A binder for this site had to deal with two kinds of chemistry at once. The target, a lysozyme inhibitor LprI N-terminal domain-containing protein from Methylobacterium, presented a largely helical surface where positively charged arginines lay among leucines and aromatic rings. Covering oily side chains is generally favorable, but burying a neighboring charge without a partner is costly.

The target sequence: MNAQRLVETEHRLALADRAWRAEVQRLHGPDGVLLHGYGPLGRGEPGTPQRMVYEARRAAVAAWRQVRARGISAA

The starting antibody Fv: VH: EVQLVQSGAEVKKPGSSVKVSCKASGGFFFIEPNSWVRQAPGQGLEWMGVIEPLSDMSNYAQKFQGRVTITADESTSTAYMELSSLRSEDTAVYYCARRDEDDDGYRLEYWGQGTLVTVSS VL: NFMLTQPHSVSESPGKTVTISCTRSSGSTGKLSVQWYQQRPGSAPTTVIYEKEKGSSGVPDRFSGSIDSSSNSASLTISGLKTEDEADYYCQSYDSSPKSFVFGGGTKLTVL

This is the structural model for those sequences.
């Protein structure tokens, strides 16, 4: 396991998650992530800031997941 | 793969409380909500509530409002569900569950093994 | 504040097709989004169909889901029915208006 790369992807995921969470809370209130974030409202409309941070978060999750995958530390 | 391991079975008297733990491993604990679902013997699934670990915000089913408290401890990757003022109808298997990190739905992909709580006098 | 209604049981012969309905009660105005779970005796539920993609890891192509907005209902269809499909099936929905998260009552599928 490449510990340095794992720490990097976890850090980037944390940043992307905070950005997405902040946008959801801005649009839908302080409990917005819990109540709305994991459905269509958390995804947002195409071409909006909401969709951009949502897609960045999904990319960060994918990258983090790849580094944790058995046998390979990064692509 | 996320794994959810719950605390063991409990026998409780009416009027008491129970606190069930759910330890997560293999996942990114702070980014995904932790839900609790129960199933009485021979009955269906019943959602109890959810906690968002990073924000420590929770939402409870109306039926359990005032009796349930769901908490999370990021340092141990463990969520807890406490149900108070237990009655015989609270006898059930209690599950913790959470969604897949790259799924954008409310689909509960990972489930704990379940914890039987028996409430009897 | 809404309910999901499923038939209590359905049965069908191996190789045939069965459909399990899931109807949301009136009083909810949000877009219907439904997830499906399979539960075998003594086990925790497992995901069968989710709103974004069907055929997620390990789910056979013969399982499919649909939404009928006009009747406020969802359906799980299992074609080429096999004896290992015998289980309880639950639909589940979450709707932020009203802020509700519920499971259907469950449907026992018997393969004769």
């Amino acid at each position: 396991m490449n510990a340095q790369r794992l720490v990097e992807t976890e850090h980037r995921l944390a940043l992307a998650d905070r950005a997405w969470r902040a946008e959801v809370q801005r649009l839908h209130g302080p409990d917005g992530v819990l109540l709305h974030g994991y459905g269509p409202l958390g995804r947002g409309e195409p071409g909006t800031p909401q969709r951009m941070v949502y897609e960045a978060r999904r990319a960060a999750v994918a990258a983090w997941r790849q580094v944790r995958a058995r046998g390979i530390s990064a692509a | 793969e996320v794994q959810l391991v719950q605390s063991g079975a409990e026998v409780k008297k009416p009027g008491s409380s129970v606190k069930v733990s759910c330890k997560a491993s293999g996942g990114f604990f702070f980014i995904e909500p932790n839900s609790w679902v129960r199933q009485a013997p021979g009955q269906g699934l019943e959602w109890m509530g959810v906690i968002e670990p990073l924000s420590d915000m929770s939402n409870y089913a109306q039926k359990f409002q005032g009796r349930v408290t769901i908490t999370a401890d990021e340092s141990t990757s463990t969520a807890y569900m406490e149900l108070s003022s237990l009655r015989s109808e609270d006898t059930a298997v209690y599950y913790c569950a959470r969604r897949d990190e790259d799924d954008d739905g409310y689909r509960l992909e990972y489930w704990g093994q379940g914890t039987l709580v028996t409430v009897s006098s | 504040n809404f309910m999901l209604t499923q038939p209590h049981s359905v049965s069908e012969s191996p190789g045939k097709t069965v459909t399990i309905s899931c109807t949301r009660s009136s009083g909810s105005t949000g877009k219907l989004s439904v997830q499906w779970y399979q539960q075998r005796p003594g086990s925790a539920p497992t995901t069968v169909i989710y709103e974004k993609e069907k055929g997620s890891s390990g789910v056979p192509d013969r399982f499919s889901g649909s939404i009928d907005s006009s009747s406020n209902s969802a359906s799980l269809t299992i074609s080429g029915l096999k004896t290992e499909d015998e289980a309880d099936y639950y639909c589940q929905s979450y709707d932020s208006s009203p802020k509700s998260f519920v499971f259907g009552g469950g449907t026992k599928l018997t393969v004769l």

All structures here were computed, and every effect on binding came from a calculation rather than an experiment. Numbering is sequential along each chain, not by an antibody scheme. Antibody residues are marked heavy or light, and unmarked residues belong to the target. The starting design, which could not be placed reliably on the target, served as the first lead.

## Heavy G27R

The first change put arginine in place of heavy G27 in CDR-H1, whose contacts were unknown. The substitution was predicted to be neutral for affinity. The variant had no dependable binding mode either, leaving nothing structural to interpret, and the starting design stayed.

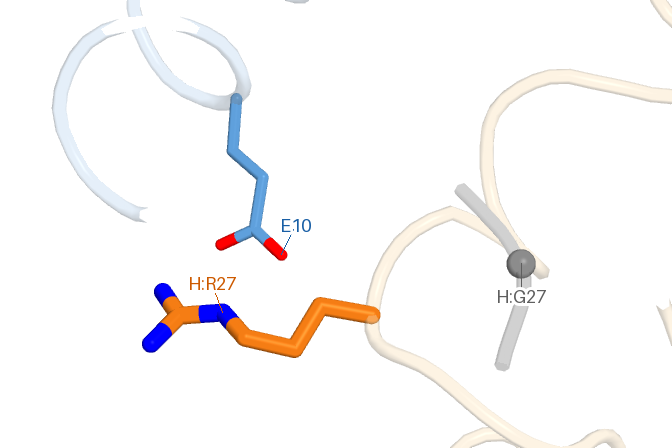
Heavy G27R near target E10, with the old binder laid onto the new pose; in all close-ups the old side chain is gray, the new one orange and the target's residues blue. These views use one predicted model apiece and draw its polar contacts as dashes; some don't hold up in repeat predictions, and the text doesn't count them.

## Heavy D104S + heavy Y106F

These changes removed a charge and a hydroxyl from CDR-H3, where neither old residue had an identifiable partner. The variant showed no gain and no loss in predicted binding. Its placement remained uncertain, and neither change was kept.

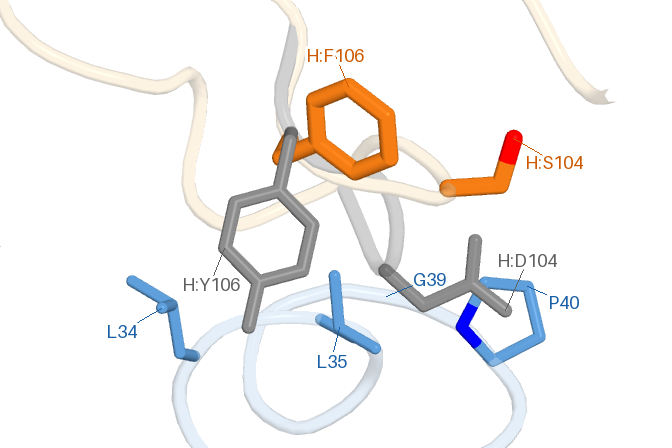
Heavy D104S + heavy Y106F with target L34, L35, G39 and P40, the old binder laid onto the new pose.

## Heavy S58T + light K99Y

Heavy S58 in CDR-H2 gained a methyl group, while light K99 in CDR-L3 became aromatic. Their original contacts could not be assigned. Applied to the starting design, the pair favored predicted binding, and this variant became the current lead.

The antibody now settled into a credible pose, with light Y99 against Y38 and heavy T58 grazing L34. Trading a positive charge for a ring plausibly suited an arginine-rich surface, though neither change was tested alone.

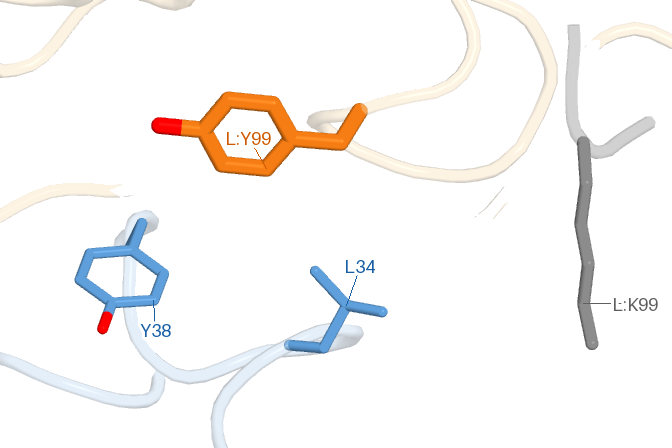
Light K99Y with target L34 and Y38, the old binder laid onto the new pose.

## Heavy Y106F

Next came heavy Y106F by itself, removing the hydroxyl from a tyrosine that brushed Y38 and G39. It left modelled binding about the same and was not kept. The phenylalanine still skimmed Y38, and heavy E101 picked up contact with V61. The hydroxyl apparently contributed little.

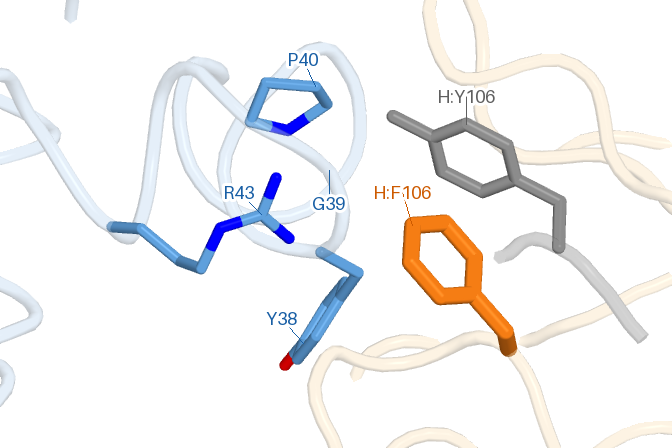
Heavy Y106F with target Y38, G39, P40 and R43.

## Heavy F28L + heavy E52W

Heavy F28 in CDR-H1 rested on L13 and W64. Heavy E52 in CDR-H2 formed a salt bridge with R21, hydrogen-bonded to Y38 and lay against V33, L34 and Y38. The computed call on replacing both: far worse, so the lead stood.

The variant no longer had a reliable pose. Leucine offered less surface than the ring, and tryptophan put a bulky neutral group where an acid had paired with arginine. Either could have caused the loss.

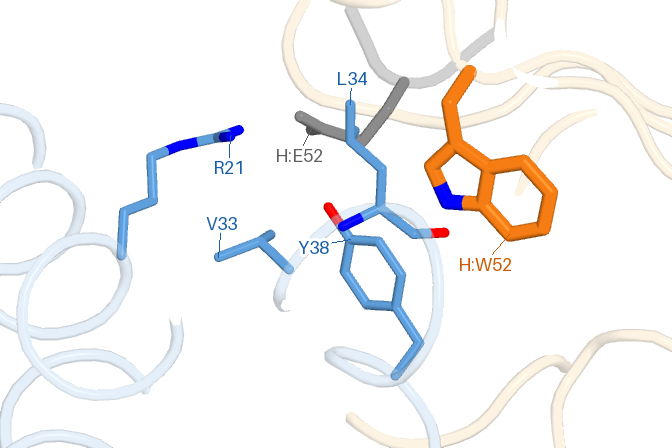
Heavy E52W with target R21, V33, L34 and Y38.

## Heavy F30S + light L32Q

Two hydrophobic residues became polar. Heavy F30 in CDR-H1 had only glancing contact with R21, and light L32 in CDR-L1 had no consistent partner. The substitutions enhanced predicted affinity, and both entered the lead.

Neither new residue made a lasting contact with the target, so the contacts did not explain the gain.

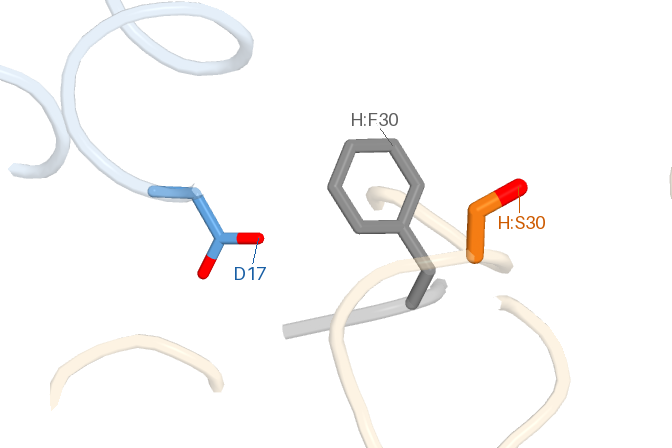
Heavy F30S with target D17.

## Heavy G26T + heavy P33Y

Both changes fell in CDR-H1, where heavy G26 made a backbone hydrogen bond to R68 and heavy P33 sat against Y38. This variant was one to drop, predicted to bind far worse.

It could not be positioned with confidence. Glycine permits unusual backbone angles and proline restricts them, so either replacement may have reshaped the loop. The tyrosine may also have been too large for the space beside Y38.

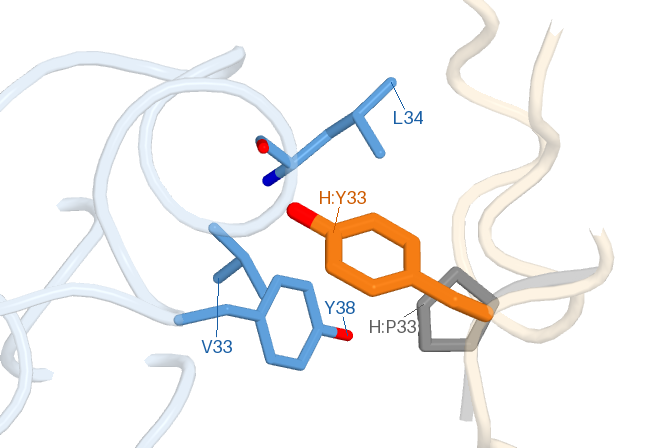
Heavy P33Y with target V33, L34 and Y38, the variant laid onto the earlier design's pose.

## Heavy I31H + heavy L54Y

Heavy I31 in CDR-H1 nestled against L13 and D17 and made a backbone hydrogen bond to R21, the arginine on which heavy L54 of CDR-H2 leaned. Applied to the current lead, the two changes disfavored predicted binding and were discarded.

Heavy H31 hydrogen-bonded to D17 and R21 and made backbone hydrogen bonds to Y38 and R57, but lost L13. Heavy Y54 stayed on R21. Elsewhere, heavy F28 shifted from E10 to D17, and heavy E101 left W64. The new polar bonds may not have repaid the lost packing, since such groups must give up water to pair.

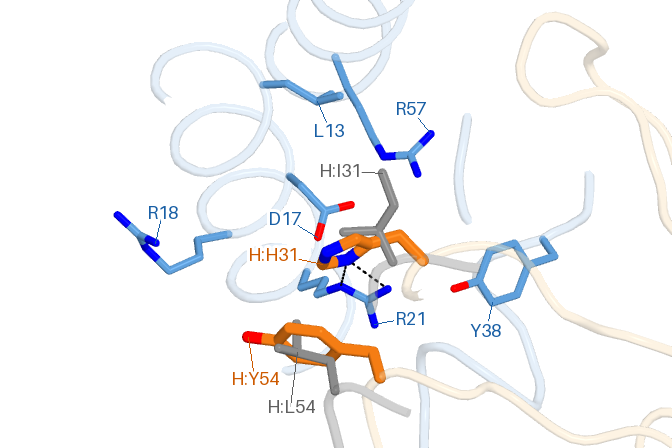
Heavy I31H + heavy L54Y with target L13, D17, R18, R21, Y38 and R57.

## Heavy D100A

Heavy D100A removed a CDR-H3 acid that formed a salt bridge with R65. It made little difference to computed binding, and the aspartate stayed.

The alanine scarcely reached R65, and heavy D104 lost a hydrogen bond to Y54. The bridge may have been dispensable because neighboring acids in the loop could serve the same arginine.

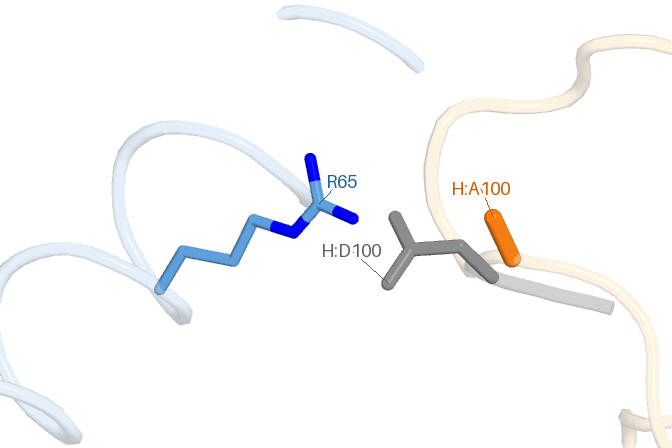
Heavy D100A with target R65.

## Heavy D102T

Two positions along, heavy D102 also formed a salt bridge with R65. The predicted call on threonine here: better, giving a new lead.

Heavy T102 made a backbone hydrogen bond to R58, while light Y99 moved from Y38 to L35. In a run of five acids, removing this charge may have eased repulsion within the loop and let its backbone approach R58.

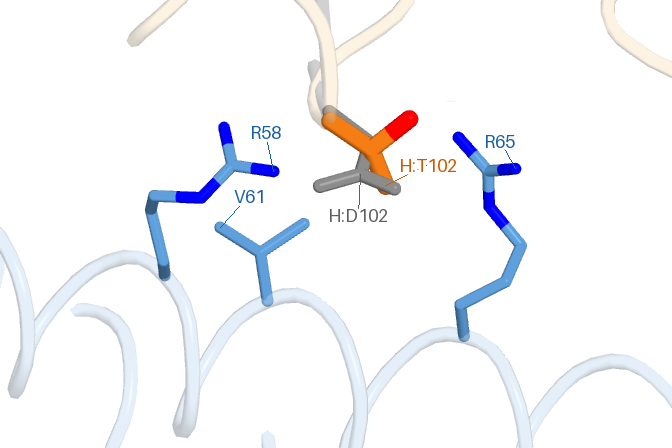
Heavy D102T with target R58, V61 and R65.

## Heavy E101Q

Between those positions, heavy E101 lay against W64 and paired with the charge of R65. Glutamine offered nearly the same shape without the charge. The substitution sharply reduced predicted affinity and was rejected.

Heavy Q101 lost both contacts and rested on V61. New contacts from heavy T102 to R65 and heavy Y106 to P40 did not compensate. Of the acids that had reached R65, this one appeared to matter most, at least once heavy D102 was gone.

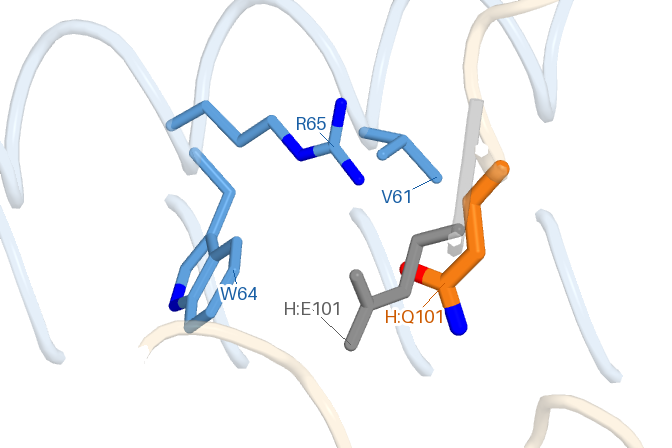
Heavy E101Q with target V61, W64 and R65.

## Heavy D104Y

In the current lead, heavy D104 of CDR-H3 formed salt bridges with R43 and R58 and a hydrogen bond with Y54. The tyrosine variant was dropped, as it was expected to bind worse.

The ring found no stable partner, and it probably could not stand in for a compact acid between two arginines. Serine had been tolerated here earlier, but in a design with no settled pose to lose.

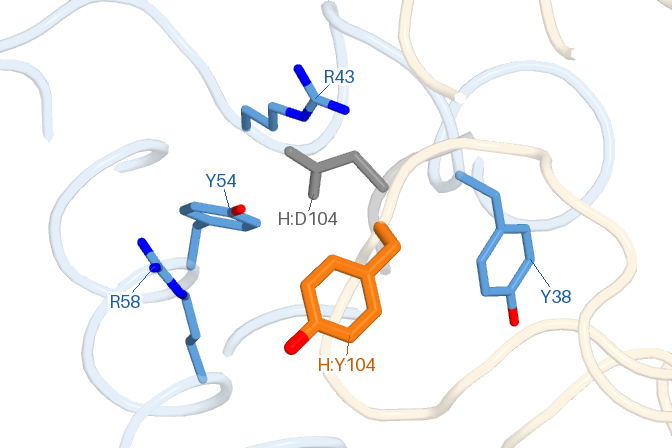
Heavy D104Y with target Y38, R43, Y54 and R58.

## Heavy G26A

This change added a methyl group to heavy G26, the CDR-H1 residue with a backbone hydrogen bond to R68. Applied to the current lead, it was neutral for predicted binding and was not carried forward.

Alanine preserved the bond, as suited a main-chain contact. Glycine was therefore not strictly required, which hinted that the earlier loss with heavy G26T + heavy P33Y came from the bulkier threonine or from replacing the proline.

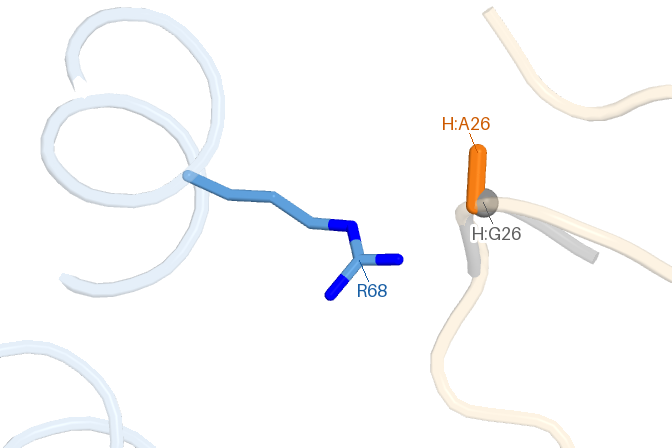
Heavy G26A with target R68.

## Heavy E32L + heavy D104E

This pair removed the CDR-H1 acid that bridged to R57 and lengthened the CDR-H3 acid that held R43, R58 and Y54. It hurt modelled binding badly, and the lead was unchanged.

Heavy L32 made no persistent contact, and heavy E104 merely brushed Y38. The backbone bonds from heavy G26 to R68 and heavy T102 to R58 disappeared, although heavy E101 gained one to R57 and heavy R99 no longer sat near that like-charged residue. Keeping the charge at heavy 104 did not keep its partners, suggesting that length mattered, but the two changes could not be separated.

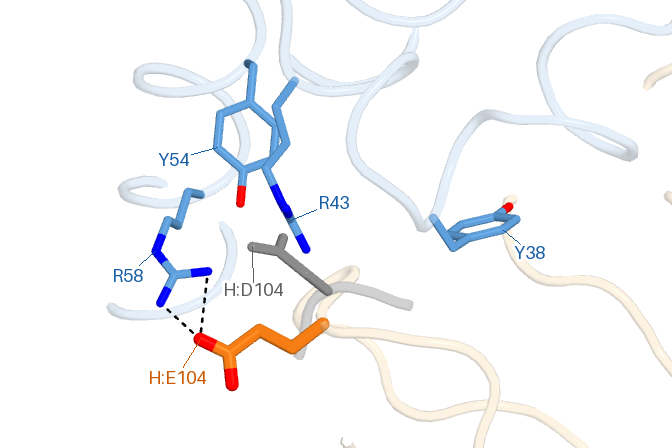
Heavy D104E with target Y38, R43, Y54 and R58.

## Heavy F28R + heavy I31M

In CDR-H1, heavy F28 covered E10, L13 and W64, while heavy I31 touched L13 and D17 and made backbone hydrogen bonds to R21 and Y38. The computed call on this pair: far worse, and neither was kept.

Heavy R28 retained only W64. Heavy M31 kept its packing but lost the bond to R21. Both variants that replaced heavy F28 fared very poorly, pointing to a need for the ring, though each carried a second change.

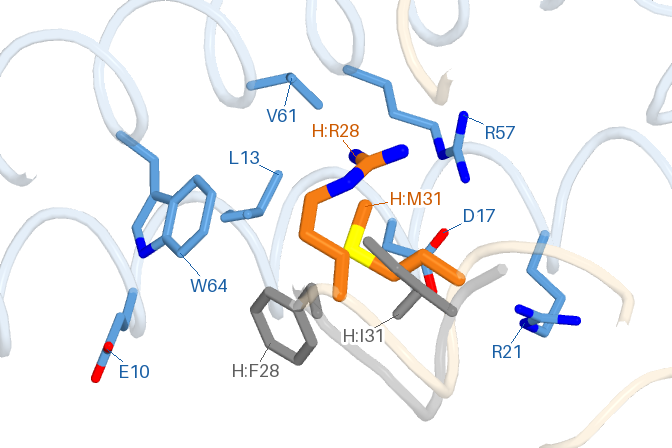
Heavy F28R + heavy I31M with target E10, L13, D17, R21 and W64 among the residues drawn.

## Heavy T58L

Leucine replaced heavy T58 in CDR-H2, which only just reached L34. The substitution greatly reduced predicted affinity, so threonine stayed.

Leucine touched L34 just as lightly, leaving the loss unexplained by contacts. A short, beta-branched residue may have supported the local backbone better.

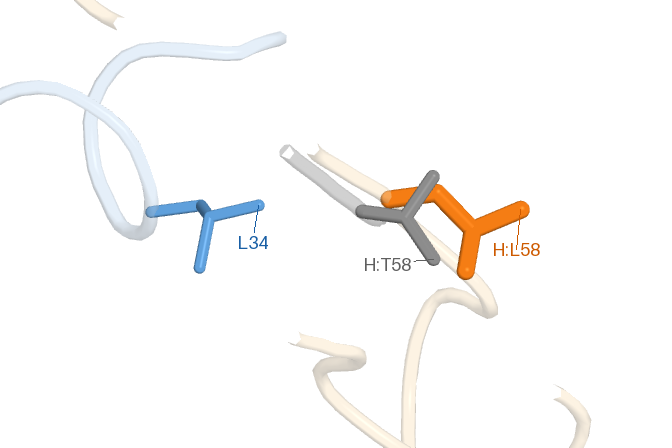
Heavy T58L with target L34.

## Heavy E52D

This change shortened heavy E52, the CDR-H2 acid that bridged to R21 and lay against Y38, by one carbon. The variant was a keeper, predicted to bind better.

Heavy D52 kept the salt bridge and gave up Y38. A backbone hydrogen bond to R21 passed from heavy I31 to heavy S30, and framework residue heavy E1 gained a salt bridge with R68 and contact with I72. Meanwhile, heavy E32 lost its bridge to R57 and heavy Y106 left Y38. The shorter acid may have let the antibody seat itself more favorably overall.

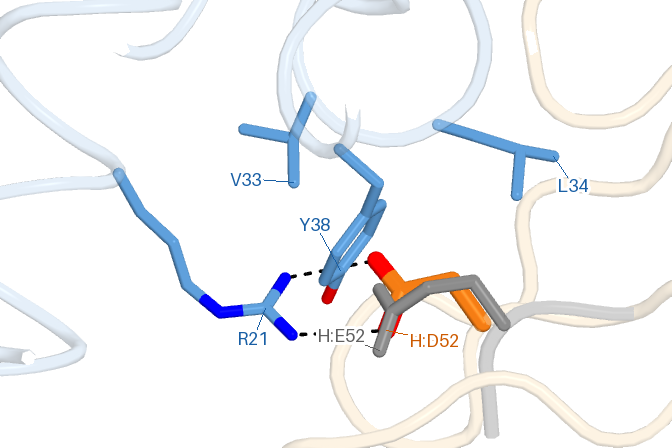
Heavy E52D with target R21, V33, L34 and Y38.

## What the predictions favored

That variant was the best overall, with a confidently modelled interface and far better predicted binding than the start. It carried heavy F30S + heavy E52D + heavy S58T + heavy D102T + light L32Q + light K99Y.

Its sequence: VH: EVQLVQSGAEVKKPGSSVKVSCKASGGFFSIEPNSWVRQAPGQGLEWMGVIDPLSDMTNYAQKFQGRVTITADESTSTAYMELSSLRSEDTAVYYCARRDETDDGYRLEYWGQGTLVTVSS VL: NFMLTQPHSVSESPGKTVTISCTRSSGSTGKQSVQWYQQRPGSAPTTVIYEKEKGSSGVPDRFSGSIDSSSNSASLTISGLKTEDEADYYCQSYDSSPYSFVFGGGTKLTVL

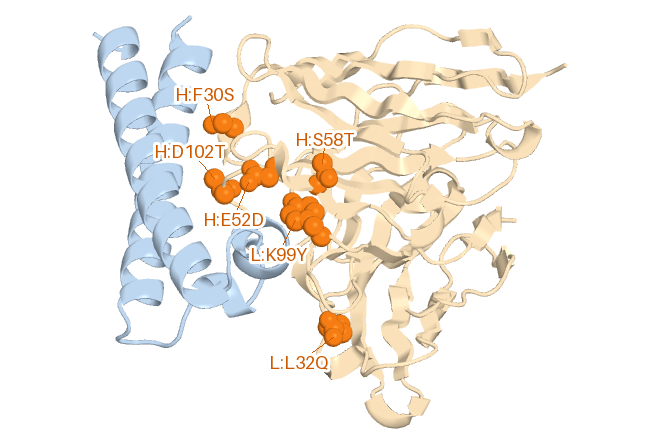
The whole final complex, with the target pale blue, the binder pale orange and side chains that differ from the start as orange spheres.

The predictions favored well-placed acids over sheer negative charge: aspartate at heavy 52 for R21, glutamate at heavy 101 for R65 and W64, and aspartate at heavy 104 beside R43 and R58. That last residue ended with a backbone hydrogen bond and packing in place of its earlier salt bridges. The acid at heavy 100 was dispensable when tested, and heavy 102 did better as threonine.

They also favored hydrophobic cover on two patches, with heavy F28 and heavy I31 around L13, and heavy P33 and light Y99 on L34 and Y38. Polar residues suited heavy 30 and light 32. All of these preferences rested on paired changes, so they were less certain. Single changes supported a small residue at heavy 26 and threonine over leucine at heavy 58.

The changes to avoid, by these predictions, were neutralizing heavy E101, putting larger side chains at heavy 52 or heavy 104, and trading the hydrophobic packing of CDR-H1 for polar or positively charged groups.